# Mutating a nanobody against a halobacterial universal stress protein

The nanobody covered a mostly helical surface on a universal stress protein from Halobacteria. One helix, rich in acidic residues, supplied much of the site, with the remainder coming from another helix, a strand and a short loop.

Target sequence: MERALIVVDDGDSEIALLREAGELAAGVDAELILLALLSTEDVESDLETLEAIADIEHTEYSEDTVRKSAARAADSLAEDVFDDLEVSHTSVVTVSDDDRSEAILETATEYDCDHVFISGRKRSPTGKVVFGDTTQDVLLNFDGRVTVELT

Starting nanobody: EVQLQASGGGLVQAGGSLRLSCAASGRTLSDYDSAWFRQAPGKEREFVTAIMRTFGWTSYTDSVKGRFTISRDNAKNTVYLEMNSLKPEDTAVYYCATLERRRSRPGSGGKKKTYWGQGTQVTVSS

A model of the two together, with the target as the first chain:
């Protein structure tokens, strides 16, 4: 593992996986790419909230405002989770309406990642063991190692 | 639907600190953007700070940057406003609010609904 990708979210289960990824990366002196995925609706919603609560005539809010804020939030989360670890990390923000697996695979290729950390579900309503669509697509299409945390 | 209860206001001398709480019931705050507004006597209500659902990133009005901190505790379903280095001009009734995410469906009319809590008085004496 030289460079690994993980999707960041503010969910508790995502924090546990992020900590594990940090511990493994620190142990082998690997880099982490922290991918923050936003939809165009996420960006529009944030901009609408900013406009609804700010009465500023000359303030411009843009997609870039939301991107930079998301990157700072991902960095801050990583600093908190990795507070006692020495791990090199870089936050990447992607705005896309494509499937999550496509964004993960494209980012992993762009940053030359050899490892992906992903959470997934192990069950279905019928009791059969089924991975979610995102997890399955990454497992089938990523040329490298994948660590899956099952919940 | 969501019910908001703000508390923690009071009288404090300039340079002092207060922590406001906004406890929610009926809905989970992590599903909303949350904000603090304030209204001084004879003035219109103004924005103070917000914490977004998306990654929990925060926005502050310029006059409170570096002095005020918004935070969210999902386990307690509560939003906080930590106020430090208080000034007499911070004297106001403070309101918490939550905003629904944008409705993309045409039936919503594009309307974003805001839910308001009752205010809590903050008074800063010189």
């Amino acid at each position: 593992m030289e460079r690994a990708l993980i999707v960041v979210d503010d969910g508790d289960s995502e924090i546990a996986l992020l900590r594990e990824a940090g511990e493994l990366a620190a142990g082998v002196d690997a880099e982490l790419i922290l991918l923050a995925l936003l939809s165009t609706e996420d960006v529009e919603s944030d901009l609408e909230t900013l406009e609804a609560i700010a009465d500023i005539e000359h303030t411009e809010y843009s997609e870039d405002t939301v991107r930079k804020s998301a990157a700072r939030a991902a960095d801050s989360l990583a600093e908190d989770v990795f507070d006692d670890l020495e791990v090199s990390h870089t936050s990447v923000v992607t705005v896309s309406d494509d499937d999550r697996s496509e964004a993960i695979l494209e980012t992993a290729t762009e940053y030359d990642c050899d490892h992906v950390f992903i959470s997934g579900r192990k069950r279905s309503p019928t009791g059969k063991v089924v991975f979610g669509d995102t997890t399955q697509d990454v497992l089938l299409n990523f040329d490298g190692r994948v660590t899956v945390e099952l919940t | 639907e969501v019910q908001l209860q703000a508390s923690g206001g009071g009288l404090v001398q300039a340079g002092g600190s207060l922590r406001l709480s906004c406890a929610a019931s009926g809905r989970t705050l992590s599903d909303y953007d949350s904000a603090w507004f304030r209204q001084a006597p004879g003035k219109e209500r103004e924005f103070v700070t917000a914490i977004m659902r998306t990654f929990g990133w925060t926005s502050y009005t310029d006059s409170v940057k570096g002095r005020f901190t918004i935070s969210r505790d999902n386990a307690k379903n509560t939003v906080y406003l930590e106020m430090n280095s208080l000034k007499p001009e911070d004297t106001a009734v403070y309101y918490c609010a939550t905003l629904e995410r944008r409705r993309s469906r045409p039936g919503s009319g594009g309307k974003k609904k805001t839910y308001w809590g009752q205010g809590t008085q903050v008074t800063v004496s010189s």

All structures and outcomes here were computed, and none was confirmed by experiment. Numbering runs sequentially along each chain and follows no antibody scheme.

At the outset, the binder's CDR2 lay between the target's acidic helix and the patch around Val8 and Ala36, while CDR1 and CDR3 also reached that helix. From the framework, Phe47 rested on target Ile53 and Arg72 formed a salt bridge with target Asp10. Each candidate added one mutation to the incumbent, the best design up to that point, and was compared with it.

## K112L

K112L in CDR3 gave a poorer predicted binder. Lys112 had hydrogen-bonded to the target's Ser45, including its backbone, and to Thr49, while lying against Glu48. Leucine has neither a charge nor a side-chain donor, which may explain why the candidate could not be placed reliably on the target.

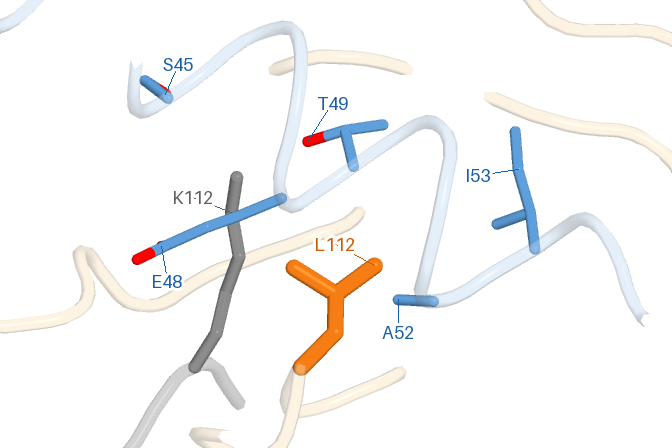
K112L, laid onto the earlier pose near Ser45, Glu48 and Thr49, with the old side chain in gray, the new one in orange and target residues in blue. Here and below, any dashes link polar atoms that lie close in one sampled model; the text counts only contacts that most of the models share.

## W57D

The calculation strongly disfavored W57D in CDR2. Trp57 had hydrogen-bonded to target Asp46 and packed against Asp46, Leu50 and Ser69. With aspartate, no dependable complex emerged, probably because a broad ring and its donor had given way to a small negative group beside another carboxylate.

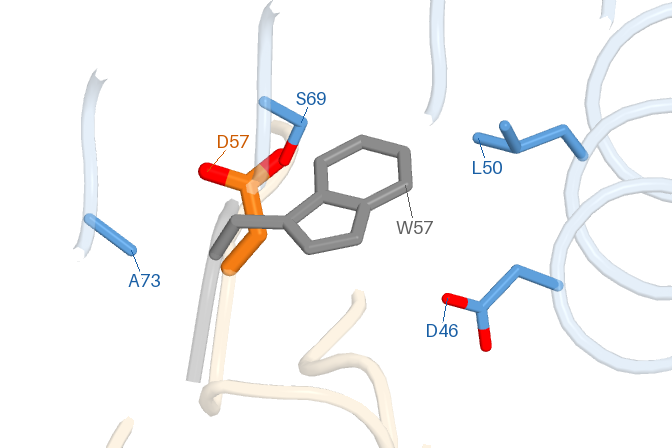
W57D with target Asp46, Leu50, Ser69 and Ala73.

## T54I

T54I, also in CDR2, was predicted to bind much more weakly. The threonine had hydrogen-bonded to target Asp46, and the mutant's position on the target was uncertain. Isoleucine keeps the branching but trades the hydroxyl for extra hydrocarbon, likely a poor exchange next to an aspartate.

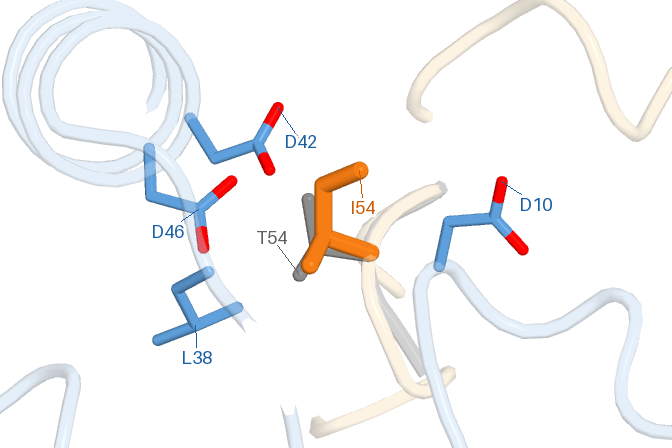
T54I with target Asp10, Leu38, Asp42 and Asp46.

## L99G

L99G in CDR3 was expected to hurt badly. Leu99 had only grazed target Thr49 and Ala52, yet the glycine version had no reliable binding mode. Such light contacts did not explain the loss; perhaps the leucine supported the loop's shape, which a flexible glycine would loosen.

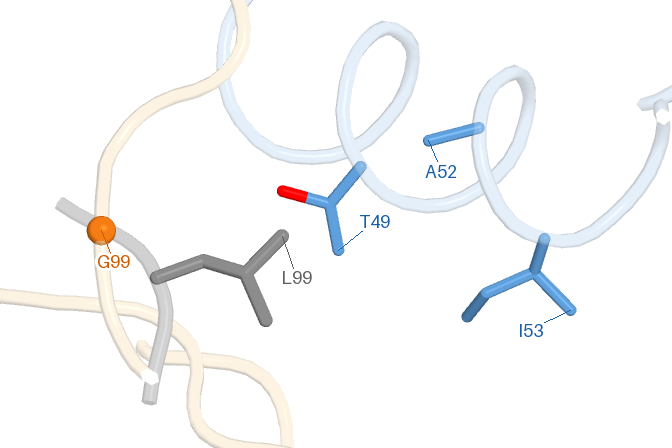
L99G with target Thr49, Ala52 and Ile53.

## S104V

S104V left predicted binding essentially unchanged and was not kept. Neither serine nor valine at this CDR3 position made a lasting contact with the target, so the added hydrocarbon apparently had nothing to pack against.

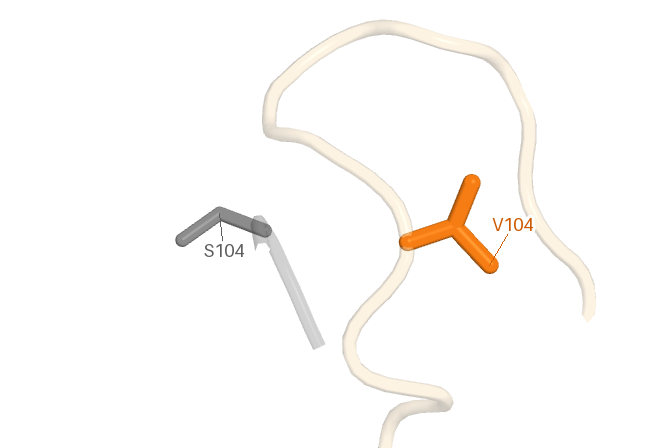
S104V, with the old binder laid onto the new pose and no target residue near enough to draw.

## D33V

D33V in CDR1 made a far poorer predicted binder. Asp33 had sat near the like-charged target Asp46, but it had also hydrogen-bonded to Thr49 and packed against it. Valine removed the charge and the hydrogen-bonding group together, and the complex became uncertain. Any relief from repulsion seemed to be outweighed by what the aspartate had provided.

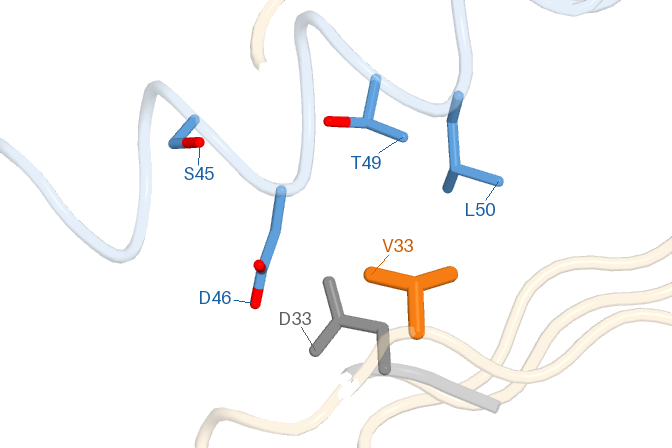
D33V with target Ser45, Asp46, Thr49 and Leu50.

## K112Y

K112Y was heavily disfavored by the calculation. As with leucine, no trustworthy arrangement replaced the lysine's contacts with target Ser45, Glu48 and Thr49. Tyrosine can donate a hydrogen bond, so the two results together suggested a need for lysine's positive charge, its flexible reach, or both.

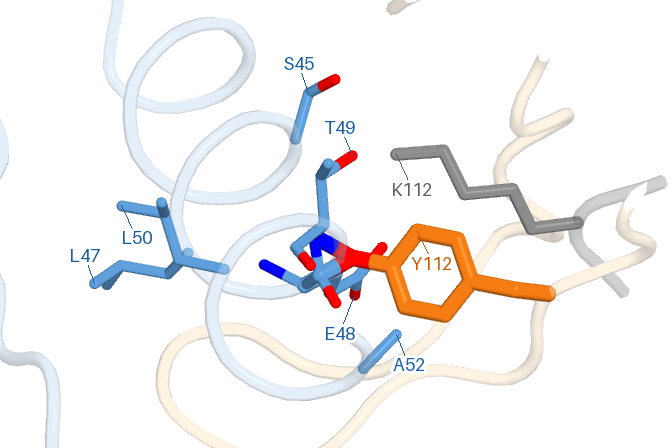
K112Y with target Ser45, Glu48, Thr49 and Ala52.

## R101E

R101E in CDR3 made no real difference to predicted binding. Arg101 had merely brushed target Ser45, and glutamate found no steady partner, which may be why the charge reversal was tolerated. Elsewhere, binder Phe55 exchanged target Leu38 for Ala73 and Ala74, and binder Leu99 settled against Thr49. The starting design remained the incumbent.

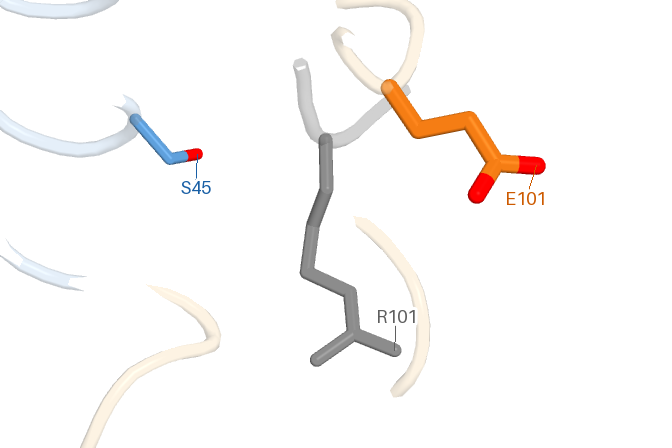
R101E beside target Ser45.

## M52L

With M52L in CDR2, the nanobody was predicted to bind far more weakly. Met52 had packed on target Thr49 and Leu50, whereas the leucine version yielded no convincing complex. Both residues are hydrophobic, so shape was the likelier issue: leucine is shorter and branched, and may have fitted this stretch of helix poorly.

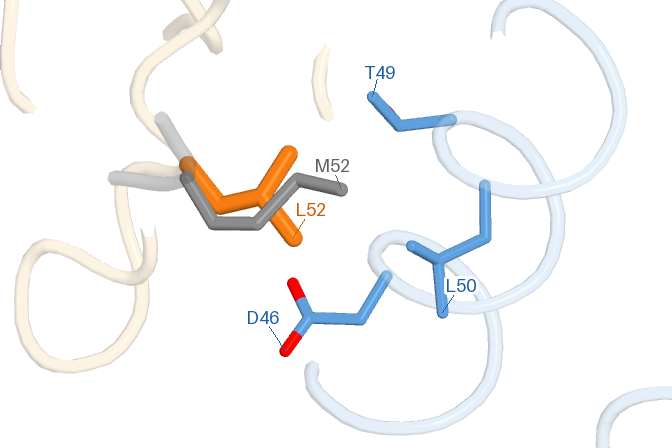
M52L with target Asp46, Thr49 and Leu50.

## M52F

M52F produced a much better predicted binder and became the incumbent. Phenylalanine retained methionine's packing on target Thr49 and Leu50 and extended it to Asp46. A flat ring plausibly covered the helix face more fully than methionine, with a reach that leucine lacked.

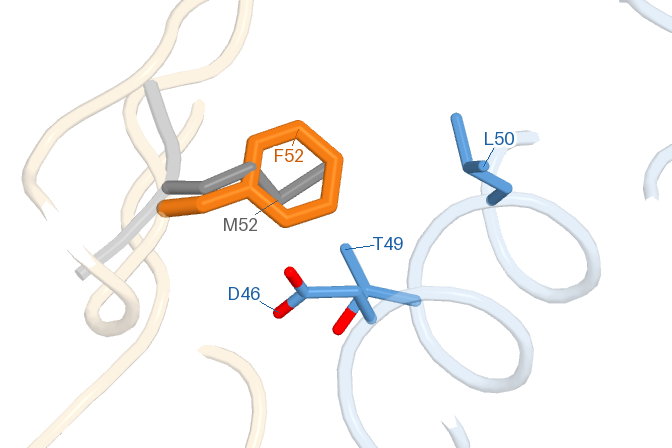
M52F with target Asp46, Thr49 and Leu50.

## D33N

On the Phe52 background, D33N was expected to hurt. Asparagine kept the hydrogen bond and packing with target Thr49 and replaced the like-charge pairing with a hydrogen bond to Asp46. The backbone of binder Arg102 also gained a hydrogen bond to Glu48.

However, binder Trp57 stopped packing on Asp46, and Lys112 lost its hydrogen bonds to Ser45. Those losses may have outweighed the local gain, and Asp33 stayed.

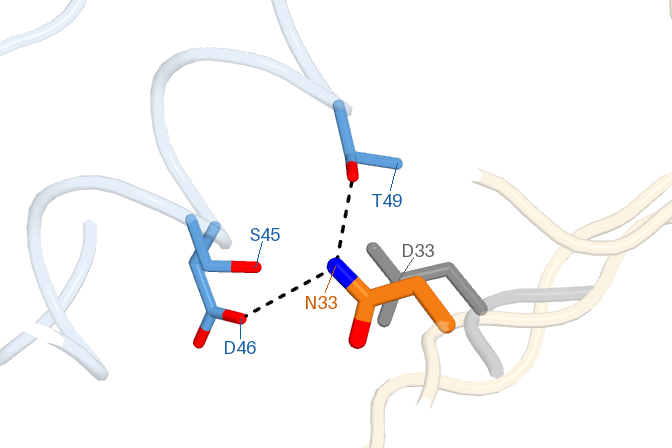
D33N with target Ser45, Asp46 and Thr49.

## R53A

R53A in CDR2 was predicted to bind more weakly. In the incumbent, Arg53 formed a salt bridge with target Asp42 and a hydrogen bond to Ser45, while alanine had no steady contact. Binder Phe37 and Phe47 picked up packing on target Ile56 and Glu57, respectively, and the Arg101 backbone bonded to Ser45. These gains apparently did not make up for the missing charge pair.

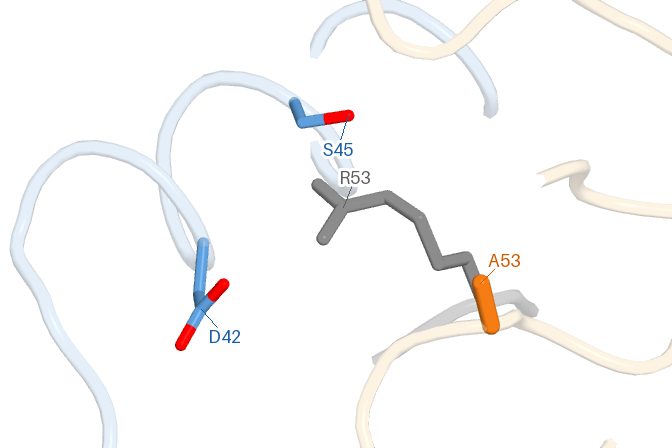
R53A with target Asp42 and Ser45.

## R101F

The calculation favored R101F, which was carried forward alongside M52F. Unlike in the starting design, Arg101 had by then formed salt bridges with target Glu44 and Glu48. Phenylalanine gave these up and lay along Glu41, Glu44, Ser45 and Glu48. Meanwhile, Glu44 gained a salt bridge from binder Arg103 and a hydrogen bond from the Gly110 backbone.

Glutamates have methylene groups that a ring can pack against, so the gain may have come from covering the helix while neighbors handled its charge. The earlier neutral result with R101E was consistent with a positive charge being dispensable here.

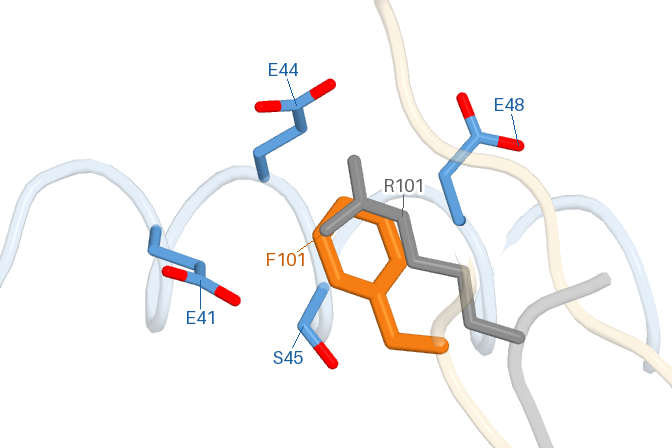
R101F with target Glu41, Glu44, Ser45 and Glu48.

## D33N with Phe52 and Phe101

In this setting, D33N gave a much poorer predicted binder. Asparagine still packed on and hydrogen-bonded to target Thr49, but made no bond to Asp46. Binder Phe55 lost its packing on Asp9, Gly110 its bond to Glu44, and Lys112 its bond to the Ser45 backbone.

Lys112 lost contact in both asparagine candidates. Together with D33V, this hinted that the aspartate's charge helped organize nearby binder side chains, although the contacts did not establish that.

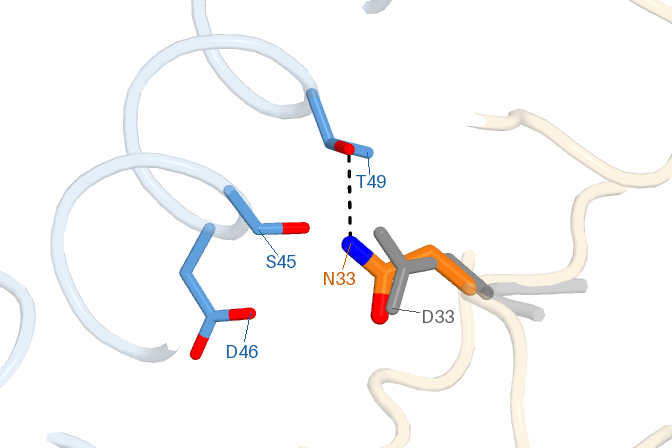
D33N with target Ser45, Asp46 and Thr49.

## F55L

F55L in CDR2 was predicted to bind more tightly and became part of the incumbent. Phe55 had packed on target Val8, Asp9, Ala70, Ala73 and Ala74. Leucine kept Val8, Asp9 and Ala70, dropped Ala73 and Ala74, and reached Ala36. Binder Arg103 added a salt bridge to Glu41, while Thr54 lost packing on Asp42 and Asp46. The smaller side chain may have suited this largely nonpolar patch better, though the new salt bridge could also have contributed.

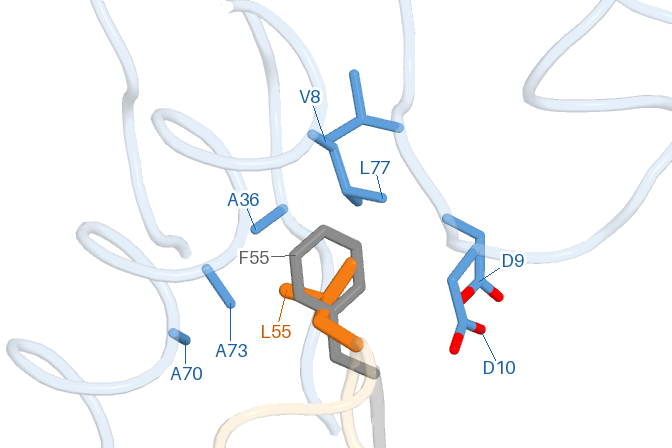
F55L with target Val8, Asp9, Ala36, Ala70 and Ala73.

## A50S

The calculation was indifferent to A50S in CDR2, so alanine was retained. Both side chains only skimmed target Ile53, which presumably offered the new hydroxyl nothing to bond with.

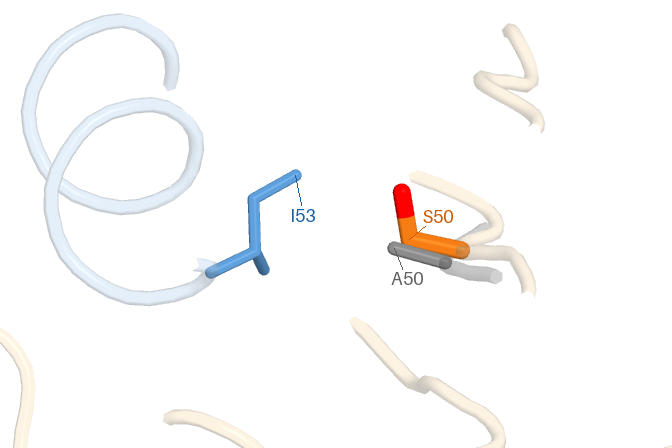
A50S beside target Ile53.

## L55E

L55E was expected to hurt severely. Leu55 had sat against target Val8, Asp9, Ala36 and Ala70, and with glutamate the nanobody could not be positioned with confidence. Burying a carboxylate among nonpolar groups, close to an aspartate, was probably costly where phenylalanine and leucine had both been accommodated.

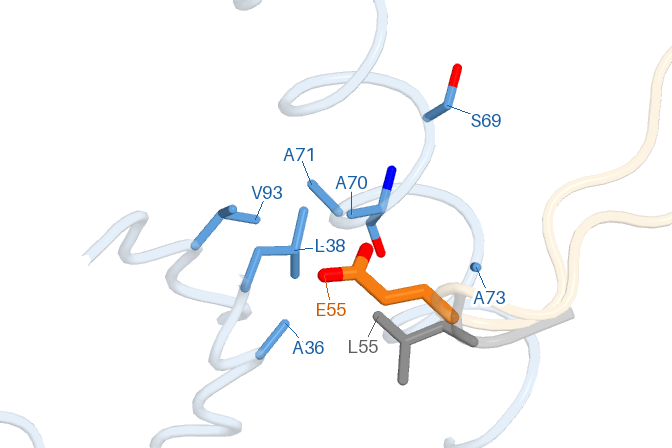
L55E, laid onto the earlier pose near target Ala36, Leu38, Ala70 and Ala73.

## What the predictions favored on this target

The best design combined M52F, R101F and F55L. It had a confidently modelled interface and was a far better predicted binder than the starting nanobody.

Final nanobody: EVQLQASGGGLVQAGGSLRLSCAASGRTLSDYDSAWFRQAPGKEREFVTAIFRTLGWTSYTDSVKGRFTISRDNAKNTVYLEMNSLKPEDTAVYYCATLEFRRSRPGSGGKKKTYWGQGTQVTVSS

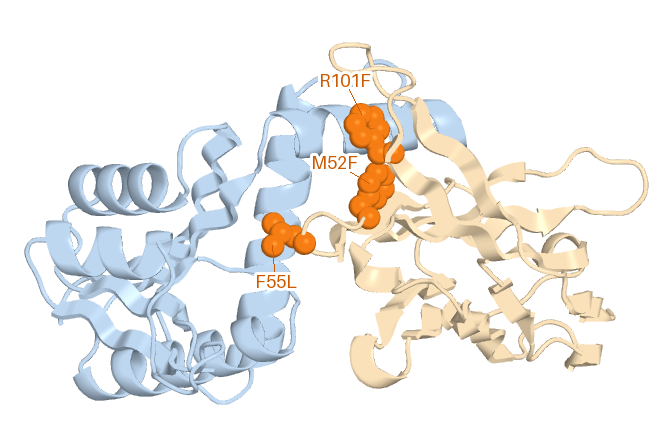
The final complex, with the target in pale blue, the binder in pale orange and the side chains that differ from the start as orange spheres.

The predictions favored aromatic cover along the target's acidic helix: binder Phe52 over Asp46, Thr49 and Leu50, Trp57 beside it, and Phe101 along the stretch from Glu41 to Glu48. At the patch around target Val8, Ala36 and Ala70, they preferred leucine to phenylalanine at binder position 55.

Around that packing, they favored specific polar partners: binder Thr54 for target Asp46, Arg53 for Asp42, Lys112 for Ser45 and Thr49, and Asp33 for Thr49 despite the nearby like charge. Binder Arg72 and Arg103 also formed salt bridges, and Phe47 packed on Ile53, but those residues were never mutated.

The changes to avoid, by these calculations, were acidic residues at binder positions 55 and 57, leucine at 52, glycine at 99, and loss of the charge or hydroxyl at 33, 53, 54 and 112. Positions 50 and 104, with little or no target contact, tolerated the substitutions tried but gained nothing from them.